Heavy- and Light-Chain Replacements in an Antibody Fv against SpoVG

The target is the putative septation protein SpoVG from Mycoplasmatota.

Target sequence: MQVTDVKIRKISGESRLRGVASITFDNSFVLNDIRVIEGARGIFIAMPSRKTTKGTFRDIAHPVNTETRQIIEECIKVKYQDLLDNPVEEEHEK

Starting antibody Fv, heavy chain then light chain, each numbered sequentially: VH: QVQLVQSGGGVVQPRRSLRLSCAASGFTFSSSAMHWVRQAPGKGLEWVAVIYSSGSLKYYADSVKGRFTVSRDNSKNTLYLQMNSLRAEDTSVYYCARQRKRSRSSGFLSWSFDTWGQGTLVTVSS VL: QPVLTQPPSASGSPGQRVTISCSGSSSNIGFAAVNWYQQLPGTAPKLLIYSNDKRPSGVPDRFSGSKSGTSASLAISGLQSEDEAVYYCAAFDLRNTPSLVFGGGTKLTVL

Structures and binding effects alike are computed, judged in silico from a model's view of each interface, and none of them is measured.

1. The first variant carries a single light-chain replacement, S27G, in CDR-L1. Ser27 sits at the edge of the interface, where it makes only slight contact with Gln2, in a loop near the start of the target. The replacement removes a small polar side chain and leaves a bare, more flexible backbone. Predicted binding holds steady versus the best design so far, which is still the starting design and remains unchanged. Gly27 keeps the same slight contact with Gln2. The likely reason for the neutral result is that the serine side chain contributes little here, so little is lost with it.

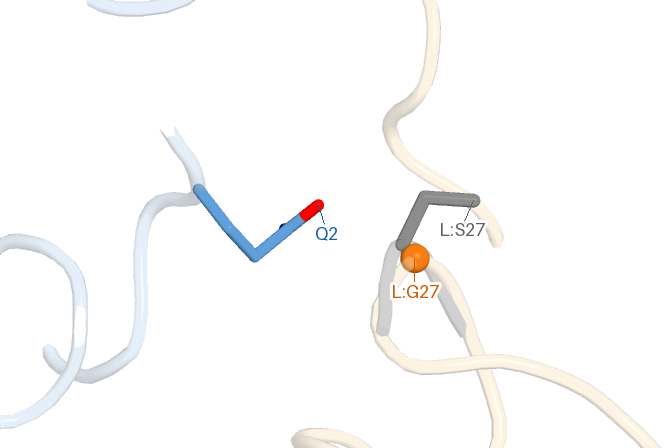
Close-up of light-chain S27G beside target Gln2, with the old side chain in gray, the new one in orange and the target in blue. In every panel, a dashed line is a polar contact in that particular model; the discussion ignores those that don't recur across predictions.

2. The second variant turns to the long CDR-H3 loop of the heavy chain, with the replacement S105T. Ser105 lies among several target residues, namely Val6, Lys7, Ile8, Lys79, Leu83 and Val88, but touches each of them only lightly. Threonine keeps the hydroxyl group and adds one methyl group. As a variant of the best design so far, S105T is predicted to be an equally effective binder of the target, and it is not carried forward. In the model, the backbone of Thr105 hydrogen-bonds to the backbone of Ile8. That bond does not depend on the side chain, and the extra methyl group is a small change, which may be why the prediction barely moves.

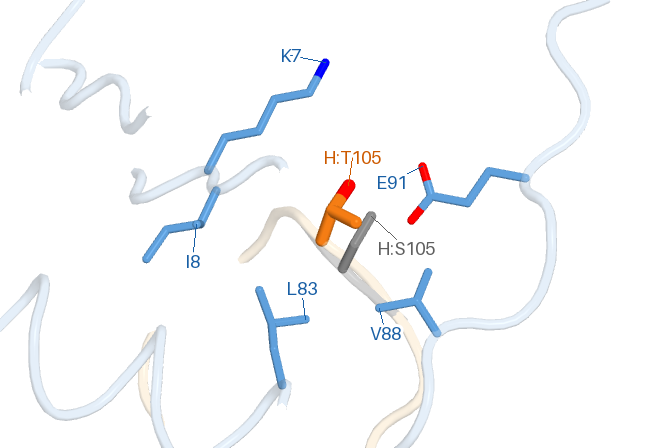
Close-up of heavy-chain S105T near target residues Lys7, Ile8, Leu83, Val88 and Glu91.

3. The third variant makes two neighbouring replacements in CDR-H3 of the heavy chain, G107I and F108Q. Gly107 lightly touches Asp5, Val6 and Lys79 of the target, while Phe108 has no lasting contact with it. The pair therefore adds a bulky hydrophobic side chain at one position and exchanges a large aromatic one for a polar amide at the next. This pair is predicted to help binding to the target, and both replacements are carried forward. The backbone of Ile107 now hydrogen-bonds to Lys79, and heavy-chain Trp111 gains a packing contact with Val78, although Ser106 loses its contact with Lys7. Gln108 itself still touches nothing steadily. A reshaped loop that seats Trp111 on a hydrophobic residue is a plausible cause, but the two replacements come together and their shares cannot be separated.

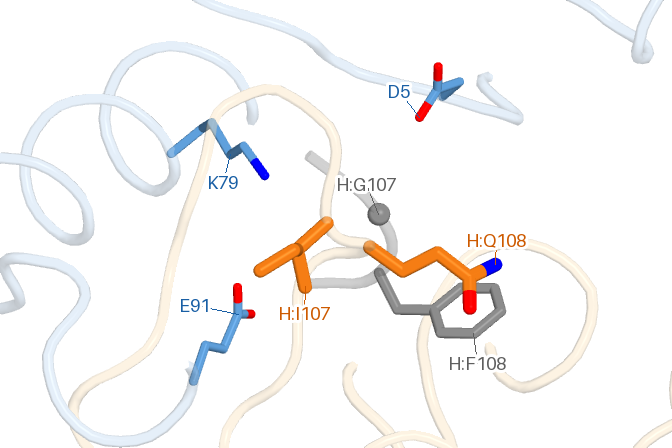
Close-up of heavy-chain G107I and F108Q near target residues Asp5, Lys79 and Glu91.

4. The fourth variant combines heavy-chain S105T with light-chain S27D. In the best design so far, the side chain of Ser105 hydrogen-bonds to the backbone of Ile8, and light-chain Ser27 still only grazes Gln2. Threonine could in principle keep a hydroxyl-based bond, whereas aspartate brings a negative charge to the light-chain edge. Predicted binding deteriorates sharply versus the best design so far, and neither replacement is kept. The model no longer places the antibody reliably, so no new contacts can be read. S105T alone was neutral in the earlier background and S27G was neutral too, which makes the new charge at position 27 a suspect, but S27D is never seen alone and the cause stays open.

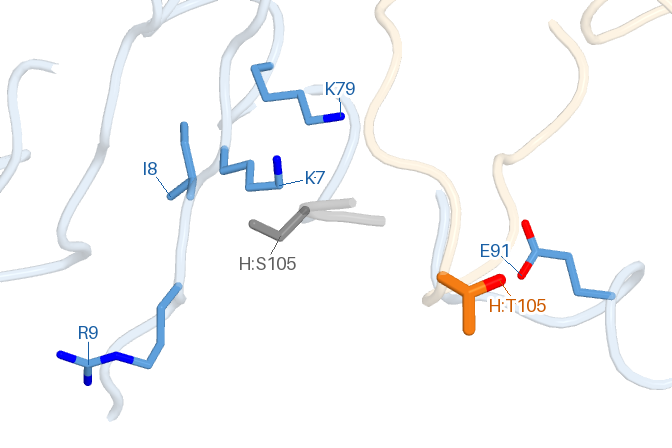
Close-up of heavy-chain S105T laid onto the earlier design's pose, near target residues Lys7, Ile8, Arg9, Lys79 and Glu91.

5. The fifth variant pairs heavy-chain Y52K, in CDR-H2, with light-chain F92Y, in CDR-L3. Tyr52 packs against Gln81 and Asp82 on a target helix and hydrogen-bonds to Asp82. Phe92 packs against Val78 on the same side of the target. Lysine offers a positive charge to an acidic neighbourhood but gives up the aromatic ring, while tyrosine at position 92 adds a hydroxyl group to a ring that rests on a hydrophobic residue. The pair is predicted to hurt binding to the target badly, and the best design stays as it was. No trustworthy pose emerges, so the new contacts are unknown. Loss of the aromatic surface at position 52 may contribute, but the variant cannot say which replacement does the damage.

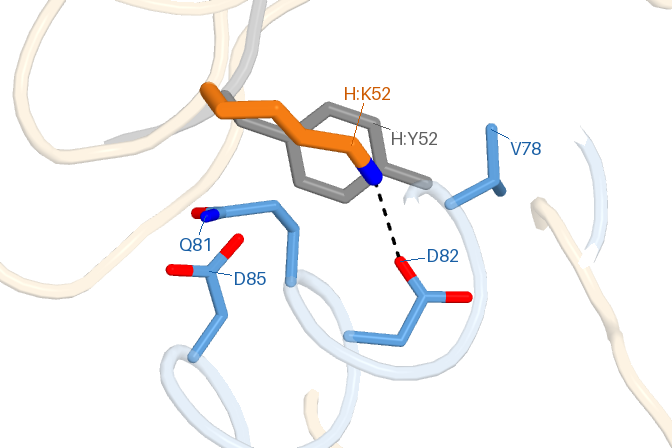
Close-up of heavy-chain Y52K near target residues Val78, Gln81, Asp82 and Asp85.

6. The sixth variant trims two adjacent light-chain residues in CDR-L1 with S26G and S27A. Ser26 packs against Gln2 and hydrogen-bonds to it through its backbone, while Ser27 touches the same residue only in passing. Both replacements remove a hydroxyl group. As a variant of the best design so far, the pair is predicted to be an equally effective binder of the target, and it is not carried forward. Gly26 and Ala27 each retain no more than a faint contact with Gln2, so the modelled hydrogen bond is gone. That its loss costs nothing visible suggests that this polar contact at the rim matters little to the predicted interface.

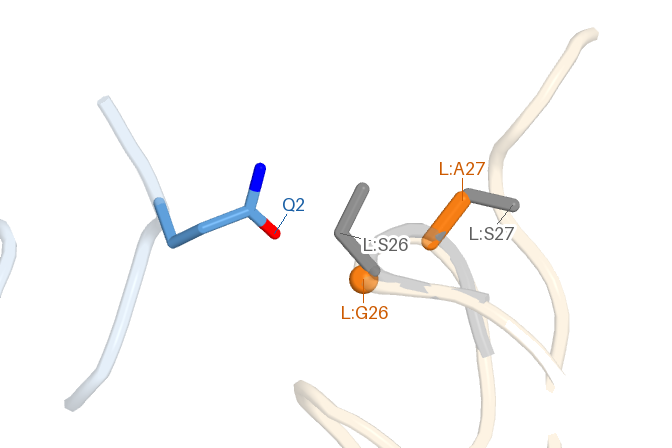
Close-up of light-chain S26G and S27A beside target Gln2, with the old binder laid onto the new pose.

7. The seventh variant is the single heavy-chain replacement L109Y in CDR-H3. Leu109 packs against Lys79, at the end of a target helix, and makes no other notable contact. Tyrosine is larger, aromatic and able to hydrogen-bond through its hydroxyl group. Predicted binding improves over the best design so far, and Tyr109 is carried forward. The new side chain packs against Val6, Cys75, Val78 and Lys79, and hydrogen-bonds to the backbone of Cys75. In addition, heavy-chain Leu57 gains a contact with Lys77. The probable reason is that the ring covers more hydrophobic surface than leucine does, while its hydroxyl group finds a polar partner.

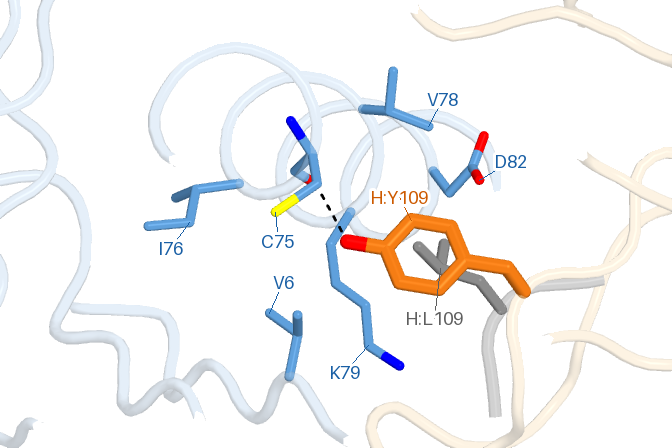
Close-up of heavy-chain L109Y near target residues Val6, Cys75, Ile76, Val78, Lys79 and Asp82.

8. The eighth variant returns to heavy-chain Y52K, this time with light-chain R95V in CDR-L3. Tyr52 again packs against Gln81 and Asp82 and hydrogen-bonds to Asp82, whereas Arg95 only skims Ile71. The second replacement thus exchanges a charged side chain for a compact hydrophobic one. Relative to the best design so far, this variant is predicted to be a far weaker binder of the target, and it is set aside. The antibody settles in a different pose, in which Lys52 forms a salt bridge with Glu74 and Val95 lightly touches Gln2. The new ionic contact evidently does not make up for the arrangement that is lost. Y52K is common to both poor pairs, which raises suspicion against it, but it is not isolated in either.

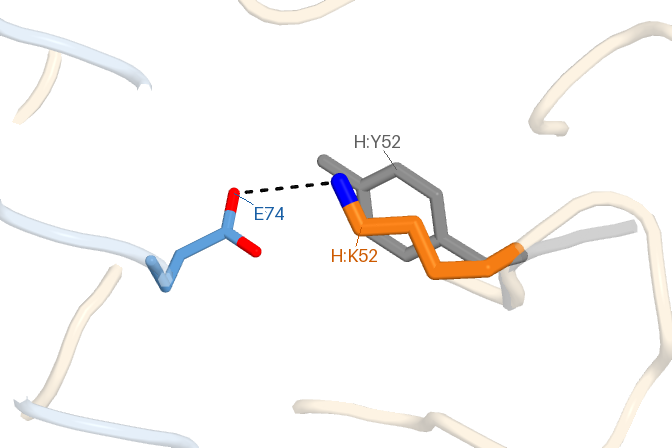
Close-up of heavy-chain Y52K near target Glu74, with the old binder laid onto the new pose.

9. The ninth variant makes two replacements in CDR-H3 of the heavy chain, Y109F and W111R. Tyr109 packs against Val6, Cys75, Val78 and Lys79 and hydrogen-bonds to the backbone of Cys75, and Trp111 packs against Val78. Phenylalanine keeps the ring but not the hydroxyl group, while arginine replaces a broad aromatic surface with a flexible positive charge. Predicted binding deteriorates heavily versus the best design so far, which is retained. The model gives no dependable placement from which to read new contacts. Both a lost hydrogen bond and a charge set against hydrophobic Val78 could be at fault, and the pair does not distinguish them.

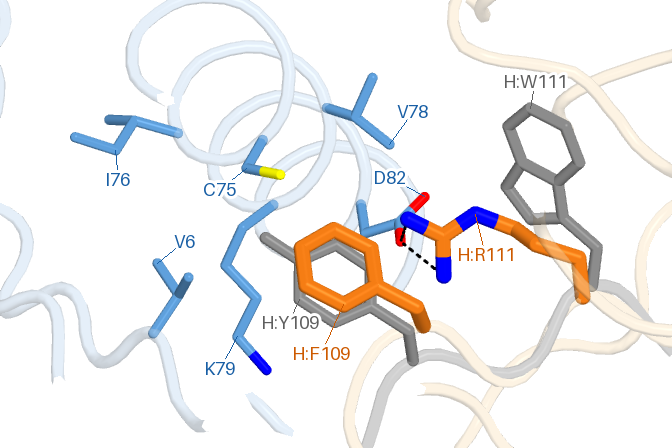
Close-up of heavy-chain Y109F and W111R near target residues Val6, Cys75, Ile76, Val78, Lys79 and Asp82.

10. The tenth variant is heavy-chain S103V, again in CDR-H3. Ser103 lies at the margin of the interface and comes only loosely near Glu90 of the target. Valine replaces its hydroxyl group with a slightly larger hydrophobic side chain. The replacement is predicted not to change binding to the target appreciably, and it is not carried forward. Val103 has no steady contact with the target at all. With so little contact before or after, a neutral prediction is what one would expect.

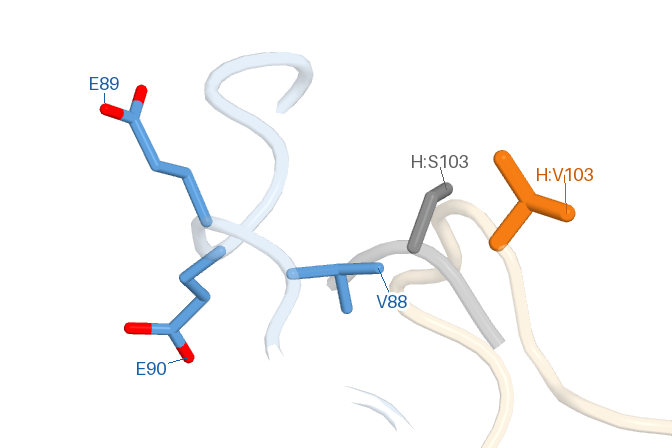
Close-up of heavy-chain S103V near target residues Val88, Glu89 and Glu90.

11. The eleventh variant tests heavy-chain position 109 by itself, with Y109R. Tyr109 holds the contacts described above, with Val6, Cys75, Val78 and Lys79, together with the hydrogen bond to the backbone of Cys75. Arginine is long and can hydrogen-bond, but it is positively charged and not aromatic. As a variant of the best design so far, Y109R is predicted to be a much weaker binder of the target, and Tyr109 stays. No reliable pose is obtained, so the fate of the side chain is unknown. A likely reason is that a positive charge fits poorly among hydrophobic residues and close to Lys79, which is itself positively charged.

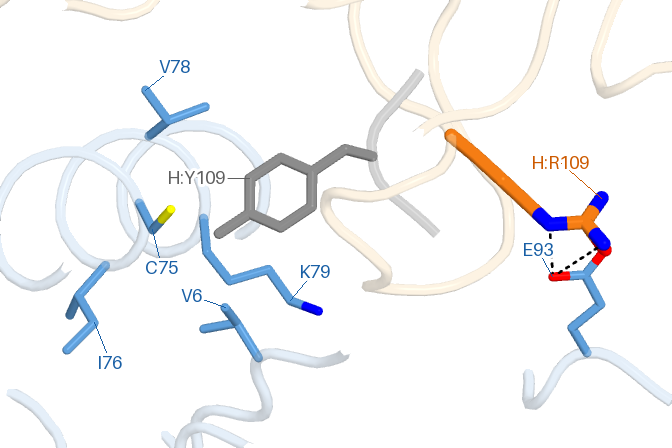
Close-up of heavy-chain Y109R near target residues Val6, Cys75, Ile76, Val78, Lys79 and Glu93.

12. The twelfth variant is heavy-chain R102G, in the outer part of CDR-H3. Arg102 grazes Asn86, in a target loop, and Val88 beyond it. Glycine removes the entire long, charged side chain and leaves the loop freer to bend. Predicted binding improves over the best design so far, and Gly102 is carried forward. The backbone of Gly102 hydrogen-bonds to Asn86, and elsewhere in the loop the side chain of Gln108 now hydrogen-bonds to the backbone of Thr4. The gain probably comes from letting the backbone approach the target once a bulky side chain with little to hold is gone.

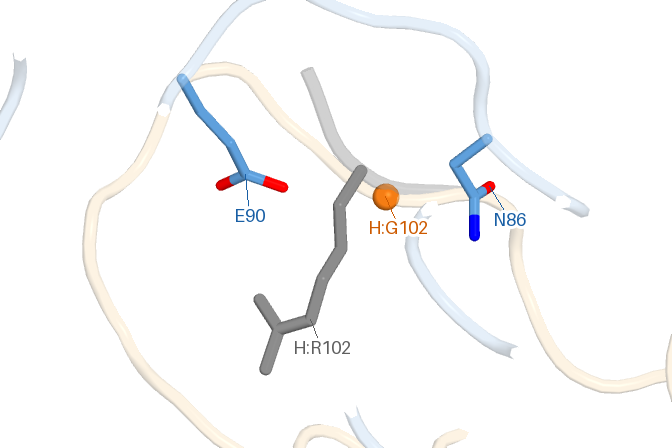
Close-up of heavy-chain R102G near target residues Asn86 and Glu90.

13. The thirteenth variant joins heavy-chain Y59L, in CDR-H2, to S103V, in CDR-H3. Tyr59 hydrogen-bonds to Glu74 and packs against both Glu74 and Val78, while Ser103 now has no steady target contact. Leucine is hydrophobic but has neither ring nor hydroxyl group. The pair is predicted to hurt binding to the target, and neither replacement is kept. Leu59 packs only against Glu74, and Val103 lightly touches Pro87. Contacts from heavy-chain Leu57 to Val78 and light-chain Thr97 to Glu74 appear, but hydrogen bonds from heavy-chain Ser53 and Gln108 and from light-chain Ser26 disappear. The lost tyrosine contacts are the likelier cause, since S103V was neutral in an earlier background, though this pair alone does not prove it.

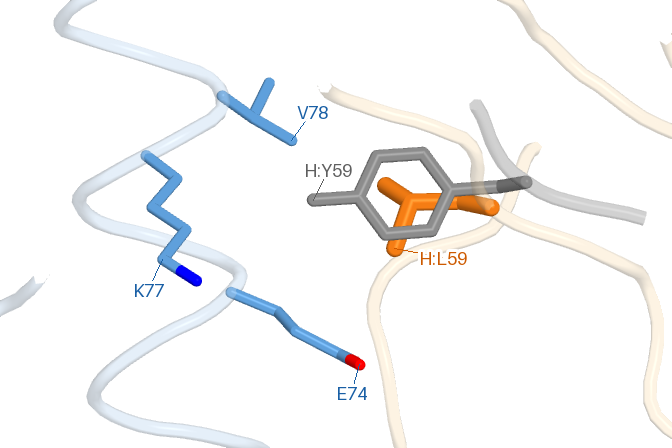
Close-up of heavy-chain Y59L near target residues Glu74, Lys77 and Val78.

14. The fourteenth variant makes heavy-chain Y59L alone. The starting point is the same: Tyr59 bonded to Glu74 and packed against Glu74 and Val78. Compared with the best design so far, this variant is predicted to be a weaker binder of the target, and Tyr59 is retained. Leu59 again packs against Glu74 only. Leu57 reaches Val78 and light-chain Phe31 reaches Asp5, but the hydrogen bonds of Ser53 to Gln81 and of Gln108 to Thr4 are lost, as is the packing of light-chain Ser26 on Gln2. The replacement is thus harmful on its own in the prediction, probably because leucine cannot hydrogen-bond to the acidic Glu74.

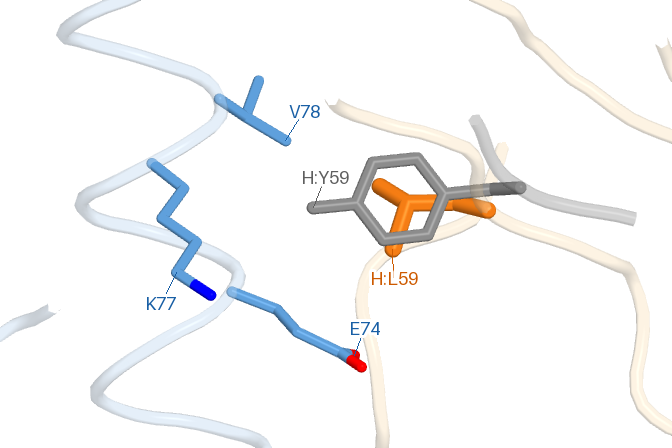
Close-up of heavy-chain Y59L as a single replacement, near target residues Glu74, Lys77 and Val78.

15. The fifteenth variant is heavy-chain R104K in CDR-H3. Arg104 has no steady contact with the target. Lysine preserves the positive charge on a slimmer side chain. Predicted binding holds steady versus the best design so far, and the replacement is not adopted. Lys104 does form a salt bridge with Glu91 in the model, yet this brings no visible benefit. The contacts do not explain why; an exposed ionic pair may simply add little.

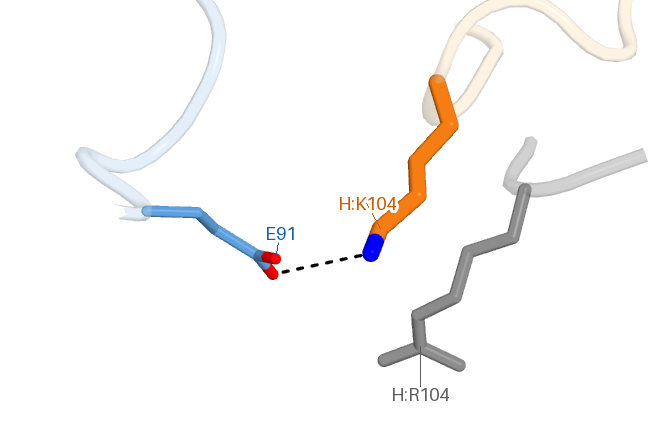
Close-up of heavy-chain R104K near target Glu91, with the old binder laid onto the new pose.

16. The sixteenth variant is heavy-chain S32T, in CDR-H1. Ser32 makes only a glancing contact with Asp85, and threonine adds a methyl group to it. The replacement is predicted to leave binding to the target essentially unchanged, and Ser32 stays. Thr32 has no steady contact of its own. Ile107 gains packing against Asp82 and Leu83, while Gln108 loses its hydrogen bond to the backbone of Thr4. These small gains and losses may offset one another.

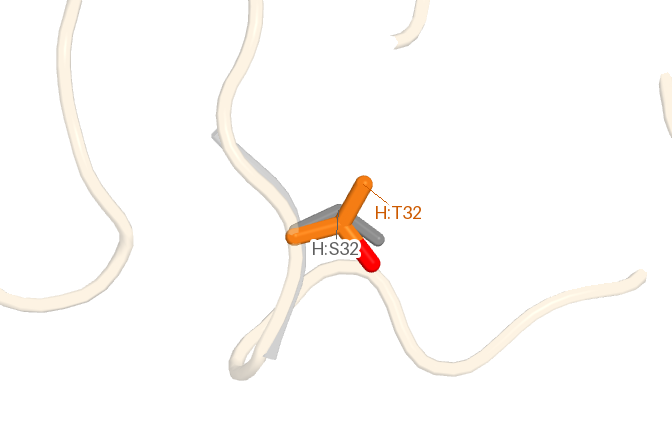
Close-up of heavy-chain S32T, where no target residue lies close enough to be drawn.

The overall best design is therefore the one reached with R102G. It carries four heavy-chain replacements, R102G, G107I, F108Q and L109Y, with the light chain unchanged, and it is predicted to bind far better than the starting design.

Final design, heavy chain then light chain: VH: QVQLVQSGGGVVQPRRSLRLSCAASGFTFSSSAMHWVRQAPGKGLEWVAVIYSSGSLKYYADSVKGRFTVSRDNSKNTLYLQMNSLRAEDTSVYYCARQRKGSRSSIQYSWSFDTWGQGTLVTVSS VL: QPVLTQPPSASGSPGQRVTISCSGSSSNIGFAAVNWYQQLPGTAPKLLIYSNDKRPSGVPDRFSGSKSGTSASLAISGLQSEDEAVYYCAAFDLRNTPSLVFGGGTKLTVL

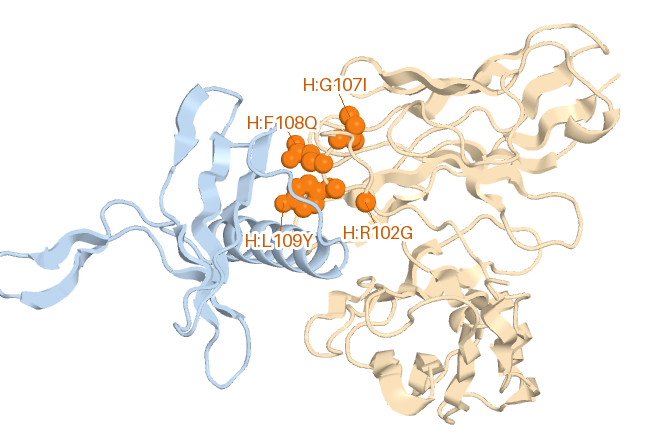
The whole final complex, with the target in pale blue, the binder in pale orange and the side chains that differ from the start as orange spheres.

Taken together, the predictions favor a binder that lays aromatic side chains with hydrogen-bonding ability along the target helix containing Glu74, Cys75 and Val78. Heavy-chain position 109 is the clearest case: tyrosine outperforms leucine, and arginine fails on its own. Position 59 also favors tyrosine, which can both pack and bond to Glu74, over leucine. Tyrosine at position 52, facing Gln81 and Asp82, is best kept, although lysine there is seen only in pairs. Trp111, resting on Val78, likewise looks worth keeping, with the same reservation about arginine.

Near Asn86, glycine at heavy-chain position 102 is favored over arginine, which suggests a place for close backbone contact. Isoleucine at 107 and glutamine at 108 are favored as a pair only. At the rim, heavy-chain positions 32, 103 and 104 and light-chain positions 26 and 27 tolerate the small or conservative replacements tried, so they offer little to gain. Aspartate at light-chain 27 is doubtful, having appeared only in a failed pair. Above all, the predictions advise against placing a positive charge at heavy-chain position 109, and against assuming that a new salt bridge will repay the loss of a well-packed aromatic residue.